# Designing a nanobody against a bacterial anti-sigma factor antagonist

The target is a bacterial anti-sigma factor antagonist.

Target sequence: MQKLKFSTGIVRKAWVLRVGGVVDAANAPLLRERLWETLGLECPALLLDLSGVEGMDSAGVAVLAEFHAQLRQKSRVLGLVGQSPPVRRLLEVLRAHDVVCDCYSTLDEGIRRTQKLRPQATPG

Starting nanobody (numbered sequentially, not by an antibody scheme): QVQLQESGGGLVQAGGSLRLSCAASGSISSIEVGGWYRQAPGKQREFVAISIDDFTDYAGSVKGRFTISRDNAKNTVYLQMNSLEPEDTAVYYCNVYVDDELYWGQGTQVTVSA

A model of the two together, with the target as the first chain:
């Protein structure tokens, strides 16, 4: 079982959680725990940087969808950065139907786009 | 190669129930994700329900009336549709994610008469 690596920080006034490794059913609960810890933050947006993720299965996608549903109820935004190829098509369908959050190709783009988001929504 | 067969659609009176099935055939592992979407005449395809691992979610318009489930022994995803309304009339599509690939069904018509 590969270990997940996590790091958090503020990058240009955005809260960023970075994840590295392979997300699977065995470690998805750790990802969930770390995401739920962010619910105590008083910020309108969070970026989840997946660029260090080498693989992800449906258990990881389930965590992302569950967390997106949670944030939607609180008028908060999760932005994703980077994605592994195996689940990219699944995530594209889910994003198109607002089951998971918006996805950006780079951290810089993600920060820029989420800094412009307001409670009254911006164009996608 | 995976083939999806949707069934269970049809004509039903308002207040009635239908159960849609989406069976996956071929050399496959267990279904990882199953979802249901629908497209009414003149509208865009919209999300209905999703089952991802242990997580389920529903569109607000169907929550409490529709239930998604999976039977991985039969490689089948279901949508139980109760308390149907004329606004539920649409072509219903399933998709499944299995063995790192996403597959779509051809759609099944559901028509709810007043």
């Amino acid at each position: 079982m590969q270990k997940l690596k996590f790091s958090t920080g503020i990058v240009r006034k955005a809260w960023v959680l970075r994840v590295g490794g392979v997300v699977d059913a065995a470690n998805a609960p750790l990802l969930r725990e770390r995401l739920w810890e962010t619910l105590g933050l008083e910020c309108p947006a969070l970026l989840l940087d997946l660029s260090g993720v080498e693989g992800m299965d449906s258990a990881g996608v389930a965590v992302l969808a569950e967390f997106h549903a949670q944030l939607r109820q609180k008028s908060r935004v999760l932005g994703l950065v980077g994605q592994s190829p195996p689940v990219r098509r699944l995530l594209e369908v889910l994003r198109a139907h607002d089951v998971v959050c918006d996805c950006y190709s780079t951290l810089d783009e993600g920060i820029r786009r989420t800094q412009k988001l307001r409670p009254q929504a911006t164009p996608g | 190669q995976v083939q999806l067969q949707e069934s269970g659609g049809g004509l039903v009176q308002a207040g009635g129930s239908l159960r849609l099935s989406c069976a996956a055939s071929g050399s496959i592992s267990s279904i990882e994700v199953g979802g249901w979407y629908r497209q009414a005449p003149g509208k865009q395809r919209e999300f209905v329900a999703i089952s991802i691992d242990d997580f389920t979610d529903y569109a607000g318009s169907v929550k409490g009336r529709f239930t998604i489930s999976r039977d991985n022994a039969k490689n089948t995803v279901y949508l139980q549709m109760n308390s149907l309304e004329p606004e539920d009339t649409a072509v219903y599509y399933c998709n499944v994610y299995v063995d790192d690939e996403l597959y779509w069904g051809q759609g099944t018509q559901v028509t709810v008469s007043a």

All structures and binding outcomes here are computed predictions, with no affinity measurements behind them.

## Candidate 1

What do D53Q, D100G and L102F do to the starting nanobody, the first incumbent (the best design so far)? Its Asp53 in CDR2 rests on target Ala59, while Asp100 and Leu102 in CDR3 meet target Pro86 and Val93.

Result: The trio is predicted to be damaging and is dropped. Gln53 hydrogen-bonds to target Ser58 and adds Ala62, and Phe102 adds Leu90. However, Gly100 gives up Pro86 and only grazes Arg89, and binder Ile52 loses target Val61. These losses may outweigh the gains.

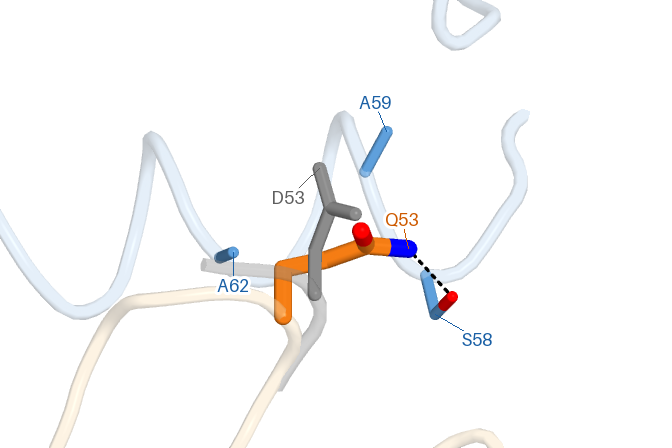
D53Q beside target Ser58, Ala59 and Ala62, with the old side chain gray, the new one orange and target residues blue. The close-ups each come from a single predicted structure, whose polar contacts are dashed; the description keeps to bonds found in a majority of the models.

## Candidate 2

How do F55S, D57E and Y97F fare? Binder Phe55 covers target Ala65 and Glu66, and binder Asp57 forms a salt bridge with Arg72. Tyr97 in CDR3 lies against target Val87 and Leu90 and hydrogen-bonds to the Pro86 backbone.

Result: This set is predicted to be severely damaging, and no reliable binding mode emerges. Losing the ring at 55 or the hydroxyl at 97 could each contribute.

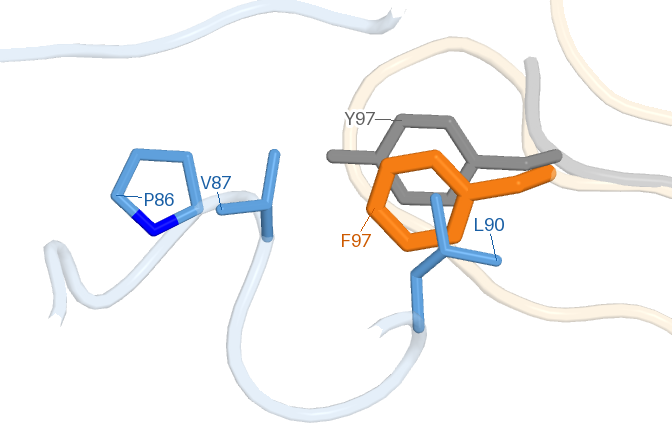
Y97F overlaid on the incumbent's pose, near target Pro86, Val87 and Leu90.

## Candidate 3

What follows from I50F, Y97R and D100E? Binder Ile50 in CDR2 touches target Leu94, Tyr97 covers Pro86, Val87 and Leu90, and Asp100 meets Pro86.

Result: The combination is predicted to be highly damaging, leaving the nanobody's placement uncertain. Arginine brings charge to a nonpolar patch and Phe50 may crowd Leu94, though neither is tested alone.

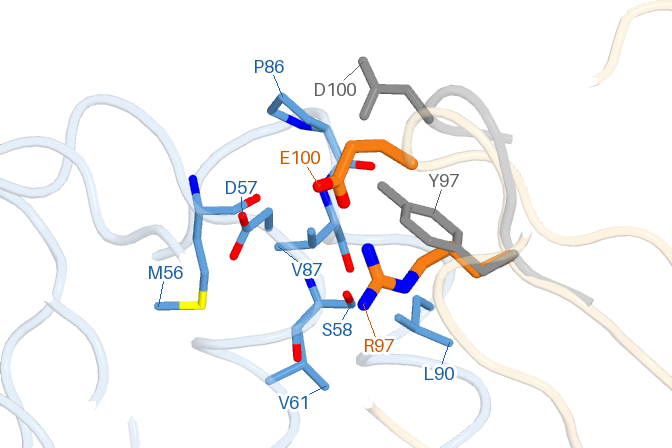
Y97R and D100E overlaid on the incumbent's pose, near target Pro86, Val87 and Leu90.

## Candidate 4

What happens with E32Q, D53T and F55N? Binder Glu32 in CDR1 lies against target Ser58, Asp53 against Ala59, and Phe55 against Ala65 and Glu66.

Result: No convincing complex forms, and the mutations are predicted to be severely damaging. A small, polar asparagine probably cannot cover the helix as a ring does, but the other mutations may share the blame.

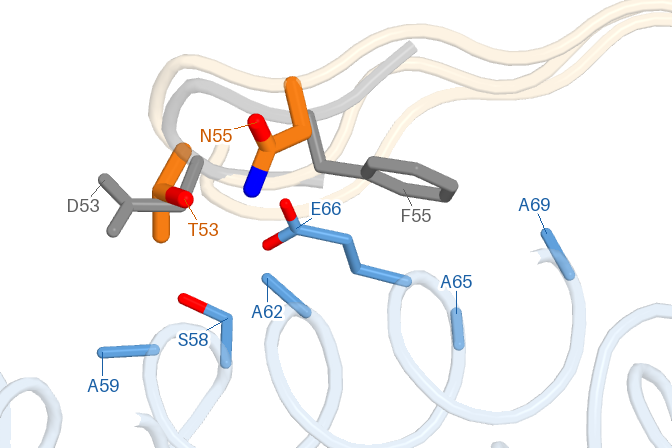
F55N and D53T overlaid on the incumbent's pose, near target Ser58, Ala59, Ala65 and Glu66.

## Candidate 5

And D53F, F55N and D100E? The binder residues being replaced contact target Ala59, the Ala65–Glu66 pair and Pro86, respectively.

Result: These too are predicted to be strongly damaging, with no dependable pose. A new ring at 53 does not rescue a design lacking one at 55, perhaps because the two positions face different parts of the helix.

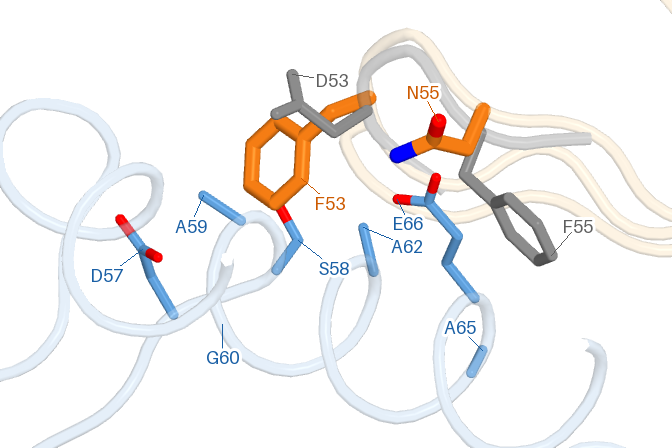
D53F and F55N overlaid on the incumbent's pose, near target Ser58, Ala59, Ala65 and Glu66.

## Candidate 6

What do F55Y and D100N bring? Binder Phe55 sits on target Ala65 and Glu66, and Asp100 on Pro86.

Result: The pair is predicted to be advantageous, and this candidate becomes the incumbent. Tyr55 keeps both contacts, while Asn100 only brushes Pro86. Binder Glu32 and Asp53 now both hydrogen-bond to target Ser58. Keeping the ring while removing a charge beside proline may help the nanobody settle, but the two effects cannot be separated.

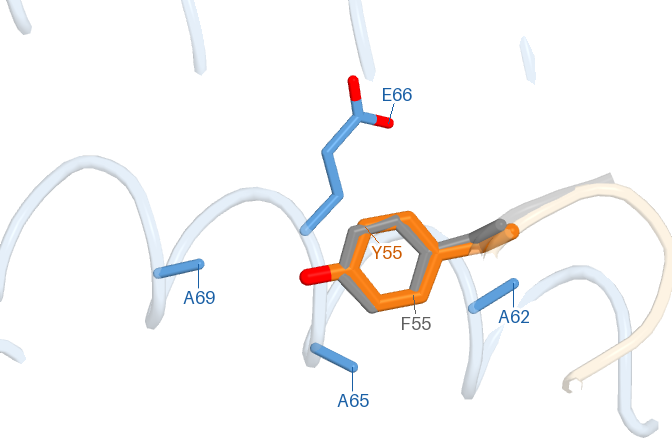
F55Y beside target Ala62, Ala65, Glu66 and Ala69.

## Candidate 7

How does the incumbent respond to E32K and N100I? Its Glu32 touches and hydrogen-bonds to target Ser58, and its Asn100 skims Pro86.

Result: The change is predicted to be severely damaging, and the docking becomes unreliable. Lysine reverses the charge and cannot accept a hydrogen bond from serine, a plausible cause, although Ile100 may also matter.

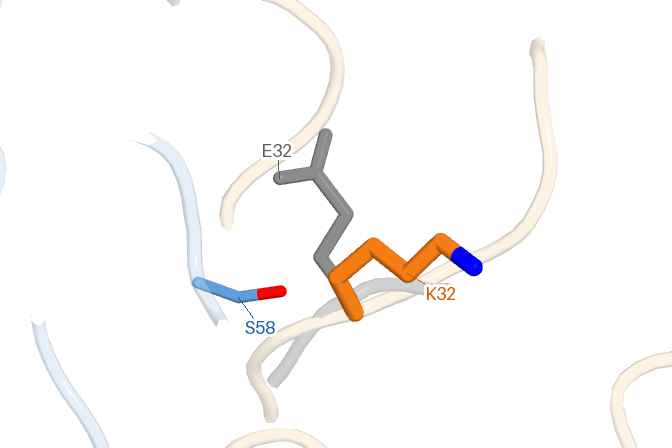
E32K beside target Ser58.

## Candidate 8

What comes of V33S, D53N and Y55L? Binder Val33 in CDR1 contacts target Leu90, Asp53 hydrogen-bonds to Ser58, and Tyr55 covers Ala65 and Glu66.

Result: The set is predicted to be damaging, and the nanobody docks differently. Ser33 hydrogen-bonds to target His97, Asn53 has no stable partner, and Leu55 moves to target Asp57, Ser58 and Leu90. The original orientation may depend on nonpolar contact at 33, a ring at 55, or both.

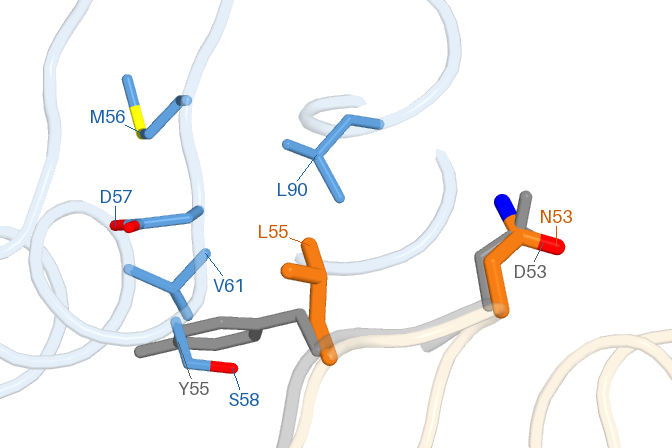
Y55L and D53N near target Asp57, Ser58 and Leu90, with the incumbent overlaid on the new pose.

## Candidate 9

What is the effect of I50V, D53T and Y97W? Binder Ile50 touches target Leu94, and Asp53 hydrogen-bonds to Ser58. Tyr97 bonds to the Pro86 backbone and lies on Val87 and Leu90.

Result: Together they are predicted to be advantageous, and all three pass into the new incumbent. Trp97 spreads over target Pro86, Val87 and Leu90, Thr53 rests against Ser58, and Val50 only grazes Leu94 and Val99. The hydrogen bonds from 53 and 97 disappear, as does binder Ile52's contact with Ser58. The broader ring may more than compensate on this nonpolar patch, though no mutation can take sole credit.

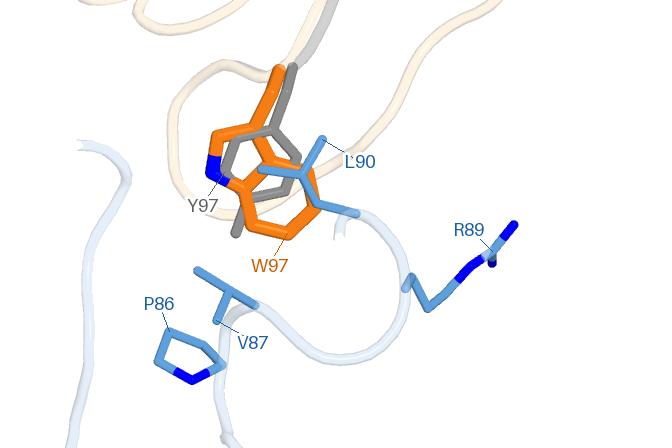
Y97W beside target Pro86, Val87, Arg89 and Leu90.

## Candidate 10

How do V33A and Y55I perform? Binder Val33 meets target Leu90, and Tyr55 meets Ala65 and Glu66.

Result: They are predicted to be very damaging, with no trustworthy pose. Both new side chains are nonpolar but smaller, suggesting that size and shape matter as well as hydrophobicity.

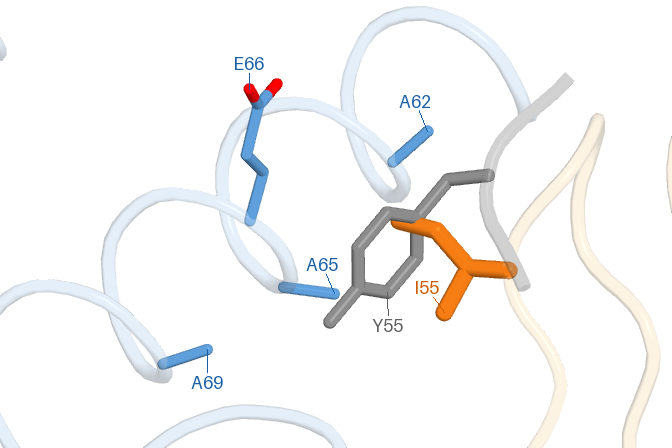
Y55I beside target Ala62, Ala65, Glu66 and Ala69.

## Candidate 11

What if Y55F and N100D restore two starting residues? Binder Tyr55 lies on target Ala65 and Glu66, and Asn100 now rests fully against Pro86.

Result: The reversal is predicted to be severely damaging. The nanobody shifts, and neither restored residue holds a lasting contact. This agrees with candidate 6 that the Tyr55–Asn100 pair matters, without showing which member matters more. Both restored residues made contacts in the starting design, so their effect seems to depend on the surrounding sequence.

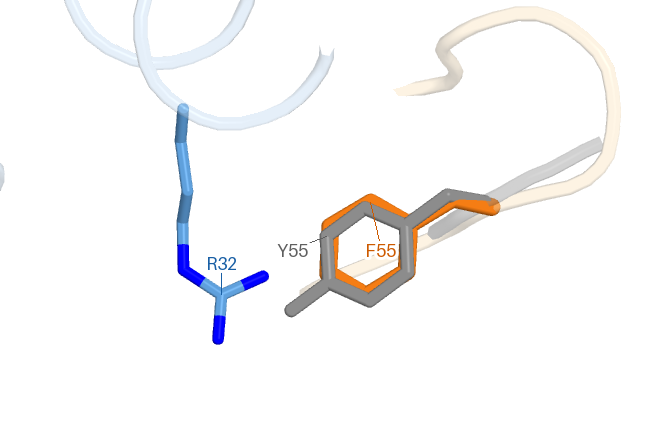
Y55F with target Arg32, the incumbent overlaid on the new pose.

## Candidate 12

What do E32K, Y55W and N100S do? Binder Glu32 hydrogen-bonds to target Ser58, Tyr55 covers Ala65 and Glu66, and Asn100 touches Pro86.

Result: No credible pose is found for this set, which is predicted to be highly damaging. Tryptophan might be too bulky here, but E32K also appears in candidate 7 and could explain the loss itself.

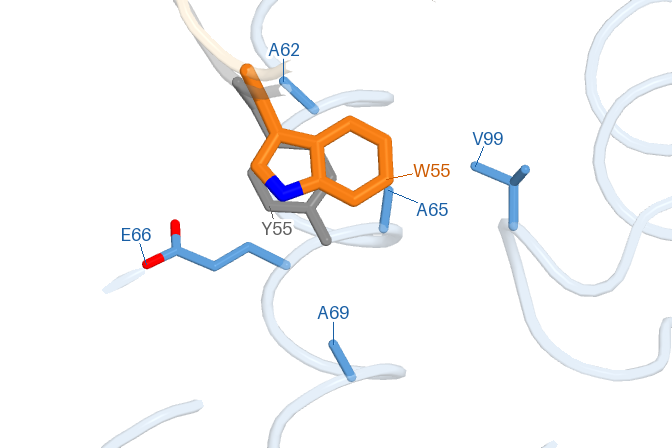
Y55W beside target Ala62, Ala65, Glu66, Ala69 and Val99.

## Candidate 13

Where do Y55I, N95V and N100S lead? Binder Tyr55 contacts target Ala65 and Glu66, Asn95 in CDR3 grazes Val93, and Asn100 meets Pro86.

Result: The trio is predicted to be strongly damaging and cannot be placed reliably. It shares Y55I with candidate 10, hinting that a branched side chain is a poor substitute for the flat ring.

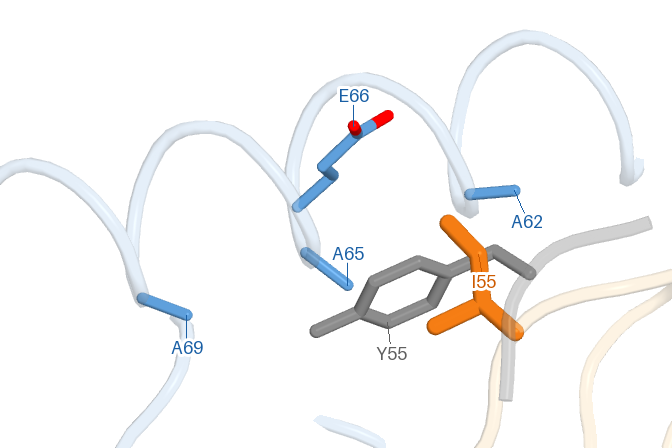
Y55I near target Ala65 and Glu66.

## Candidate 14

How about T53M, D57Y and N100K? Binder Thr53 rests on target Ser58 and Asn100 on Pro86. Binder Asp57, no longer paired with Arg72, just brushes Val99.

Result: These mutations are predicted to be severely damaging even with Tyr55 intact, and the binding mode is unresolved. All three enlarge a side chain, so crowding is possible. Lys100 might also be repelled by target Arg89.

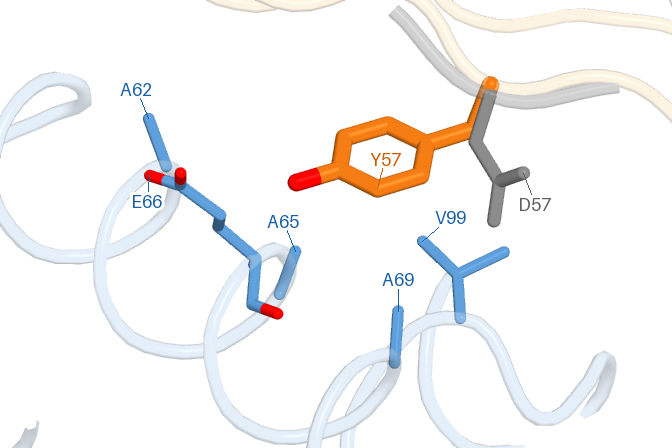
D57Y overlaid on the incumbent's pose, near target Ala65, Ala69 and Val99.

## Candidate 15

What happens under Y55A and N100G? Binder Tyr55 covers target Ala65 and Glu66, while Asn100 touches Pro86.

Result: Trimming both is predicted to be very damaging, and no well-defined complex remains. It probably removes contact surface from CDR2 and CDR3 at once, and glycine may loosen the latter loop.

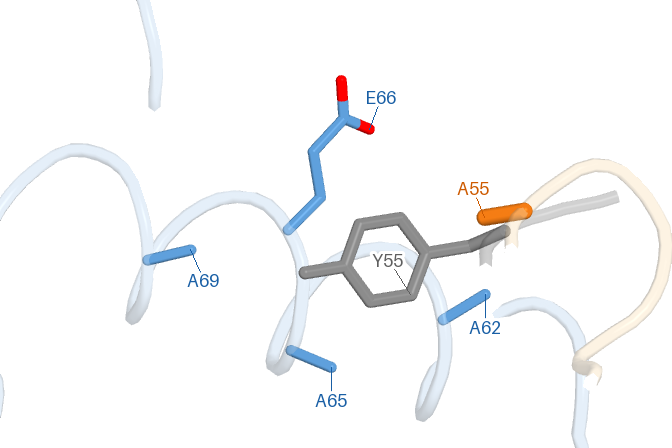
Y55A overlaid on the incumbent's pose, near target Ala65 and Glu66.

## Candidate 16

What do D57N and L102F change? Binder Asp57 skims target Val99, and Leu102 lies against Val93.

Result: The pair is predicted to be damaging. Asn57 grazes target Ala69, and Phe102 reaches Leu90 as well as Val93. Binder Val50 and Thr53 gain contacts with target Val99 and Ala59, while Trp97 trades Pro86 for Arg89. As in candidate 1, Phe102 accompanies a lost Pro86 contact, so the larger ring may disturb how CDR3 sits. Added contacts do not guarantee a better design.

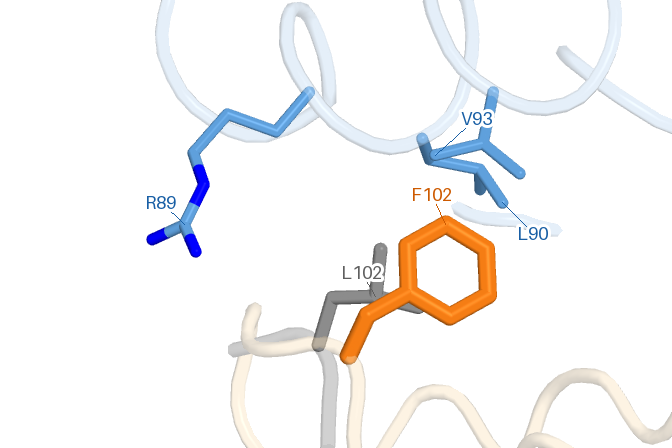
L102F beside target Arg89, Leu90 and Val93.

## Candidate 17

How do I52T and N95Q turn out? Binder Ile52 in CDR2 nestles against target Val61 and Ala62, and Asn95 lightly touches Val93.

Result: They are predicted to be severely damaging, with the docking left uncertain. Threonine shortens a nonpolar contact and puts a hydroxyl there, a likely cost, though the longer Gln95 could also interfere.

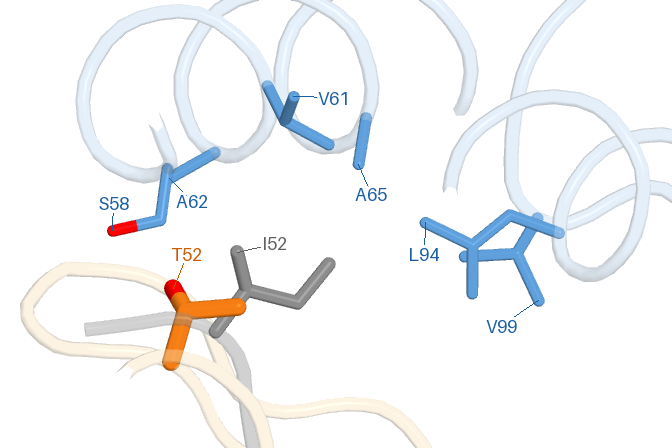
I52T overlaid on the incumbent's pose, near target Val61 and Ala62.

## Candidate 18

What results from Y55E and L102Y? Binder Tyr55 sits on target Ala65 and Glu66, and Leu102 on Val93.

Result: This combination is predicted to be highly damaging and yields no reliable pose. Glu55 would replace the ring with a negative charge beside target Glu66, while Tyr102 adds bulk and polarity near Val93. Either could be responsible.

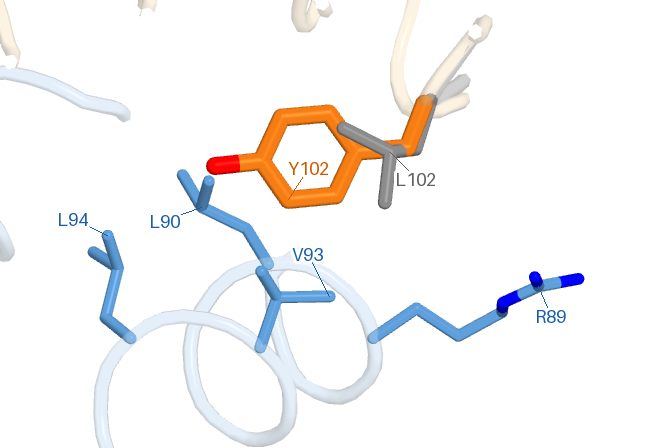
L102Y overlaid on the incumbent's pose, near target Leu90, Val93 and Leu94.

## Candidate 19

What about Y55T and N95D? Binder Tyr55 covers target Ala65 and Glu66, and Asn95 brushes Val93.

Result: The nanobody finds no convincing placement, and the pair is predicted to be strongly damaging. Threonine's hydroxyl probably cannot replace tyrosine's broad face, and Asp95 may bring unwelcome charge near a nonpolar residue.

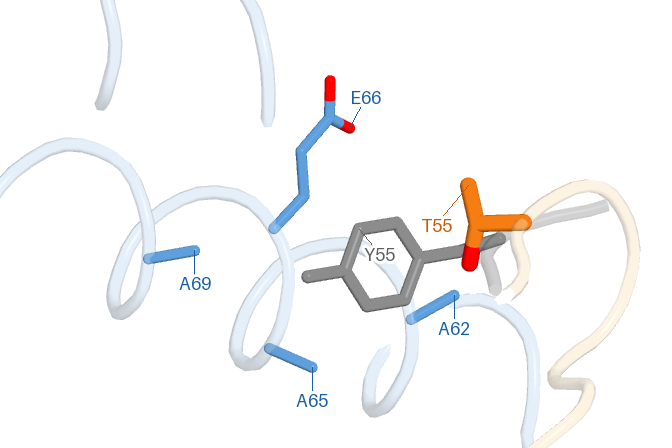
Y55T overlaid on the incumbent's pose, near target Ala65 and Glu66.

## The resulting design

Candidate 9 is the best overall, carrying I50V, D53T, F55Y, Y97W and D100N. It is predicted to be highly advantageous relative to the start, although confidence in its modelled interface is only moderate.

Final sequence: QVQLQESGGGLVQAGGSLRLSCAASGSISSIEVGGWYRQAPGKQREFVAVSITDYTDYAGSVKGRFTISRDNAKNTVYLQMNSLEPEDTAVYYCNVWVDNELYWGQGTQVTVSA

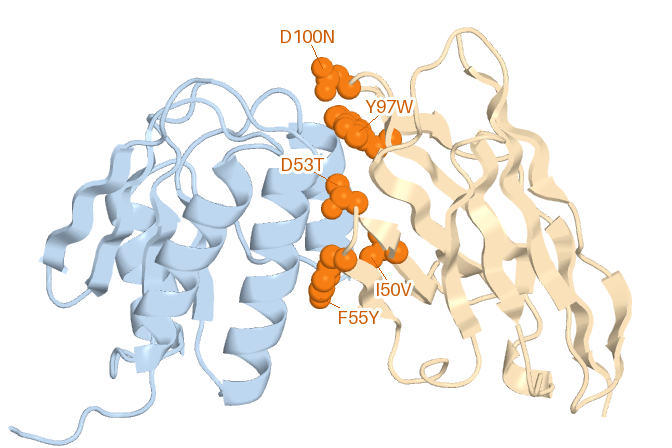
The whole complex, with the target pale blue, the binder pale orange and side chains that differ from the start as orange spheres.

## What this target wants from a binder

The predictions favor nonpolar coverage of two helical stretches and their neighboring loops. On one stretch, binder Ile52 fits target Val61 and Ala62, and Tyr55 lays its ring over Ala65 and Glu66. At target Ser58, the favored arrangement is a hydrogen bond from binder Glu32, with a compact Thr53 alongside.

On the other stretch, the predictions favor a broad aromatic, binder Trp97, across target Pro86, Val87 and Leu90, with neutral Asn100 beside Pro86. The aliphatic binder residues Val33 and Leu102 meet target Leu90 and Val93. Framework aromatics complete the surface: Tyr37 on target Val93 and His97, Phe47 on His97 and Val99, and Trp104 on Val93.

The predictions disfavor replacing Tyr55, especially with a non-aromatic residue, as well as lysine at binder position 32, a ring at 102, a charge at 100, and smaller or polar residues at 33 and 52. Every mutation was tested alongside others, so these preferences are inferences from combinations, and the best supported is keeping Tyr55 together with Asn100.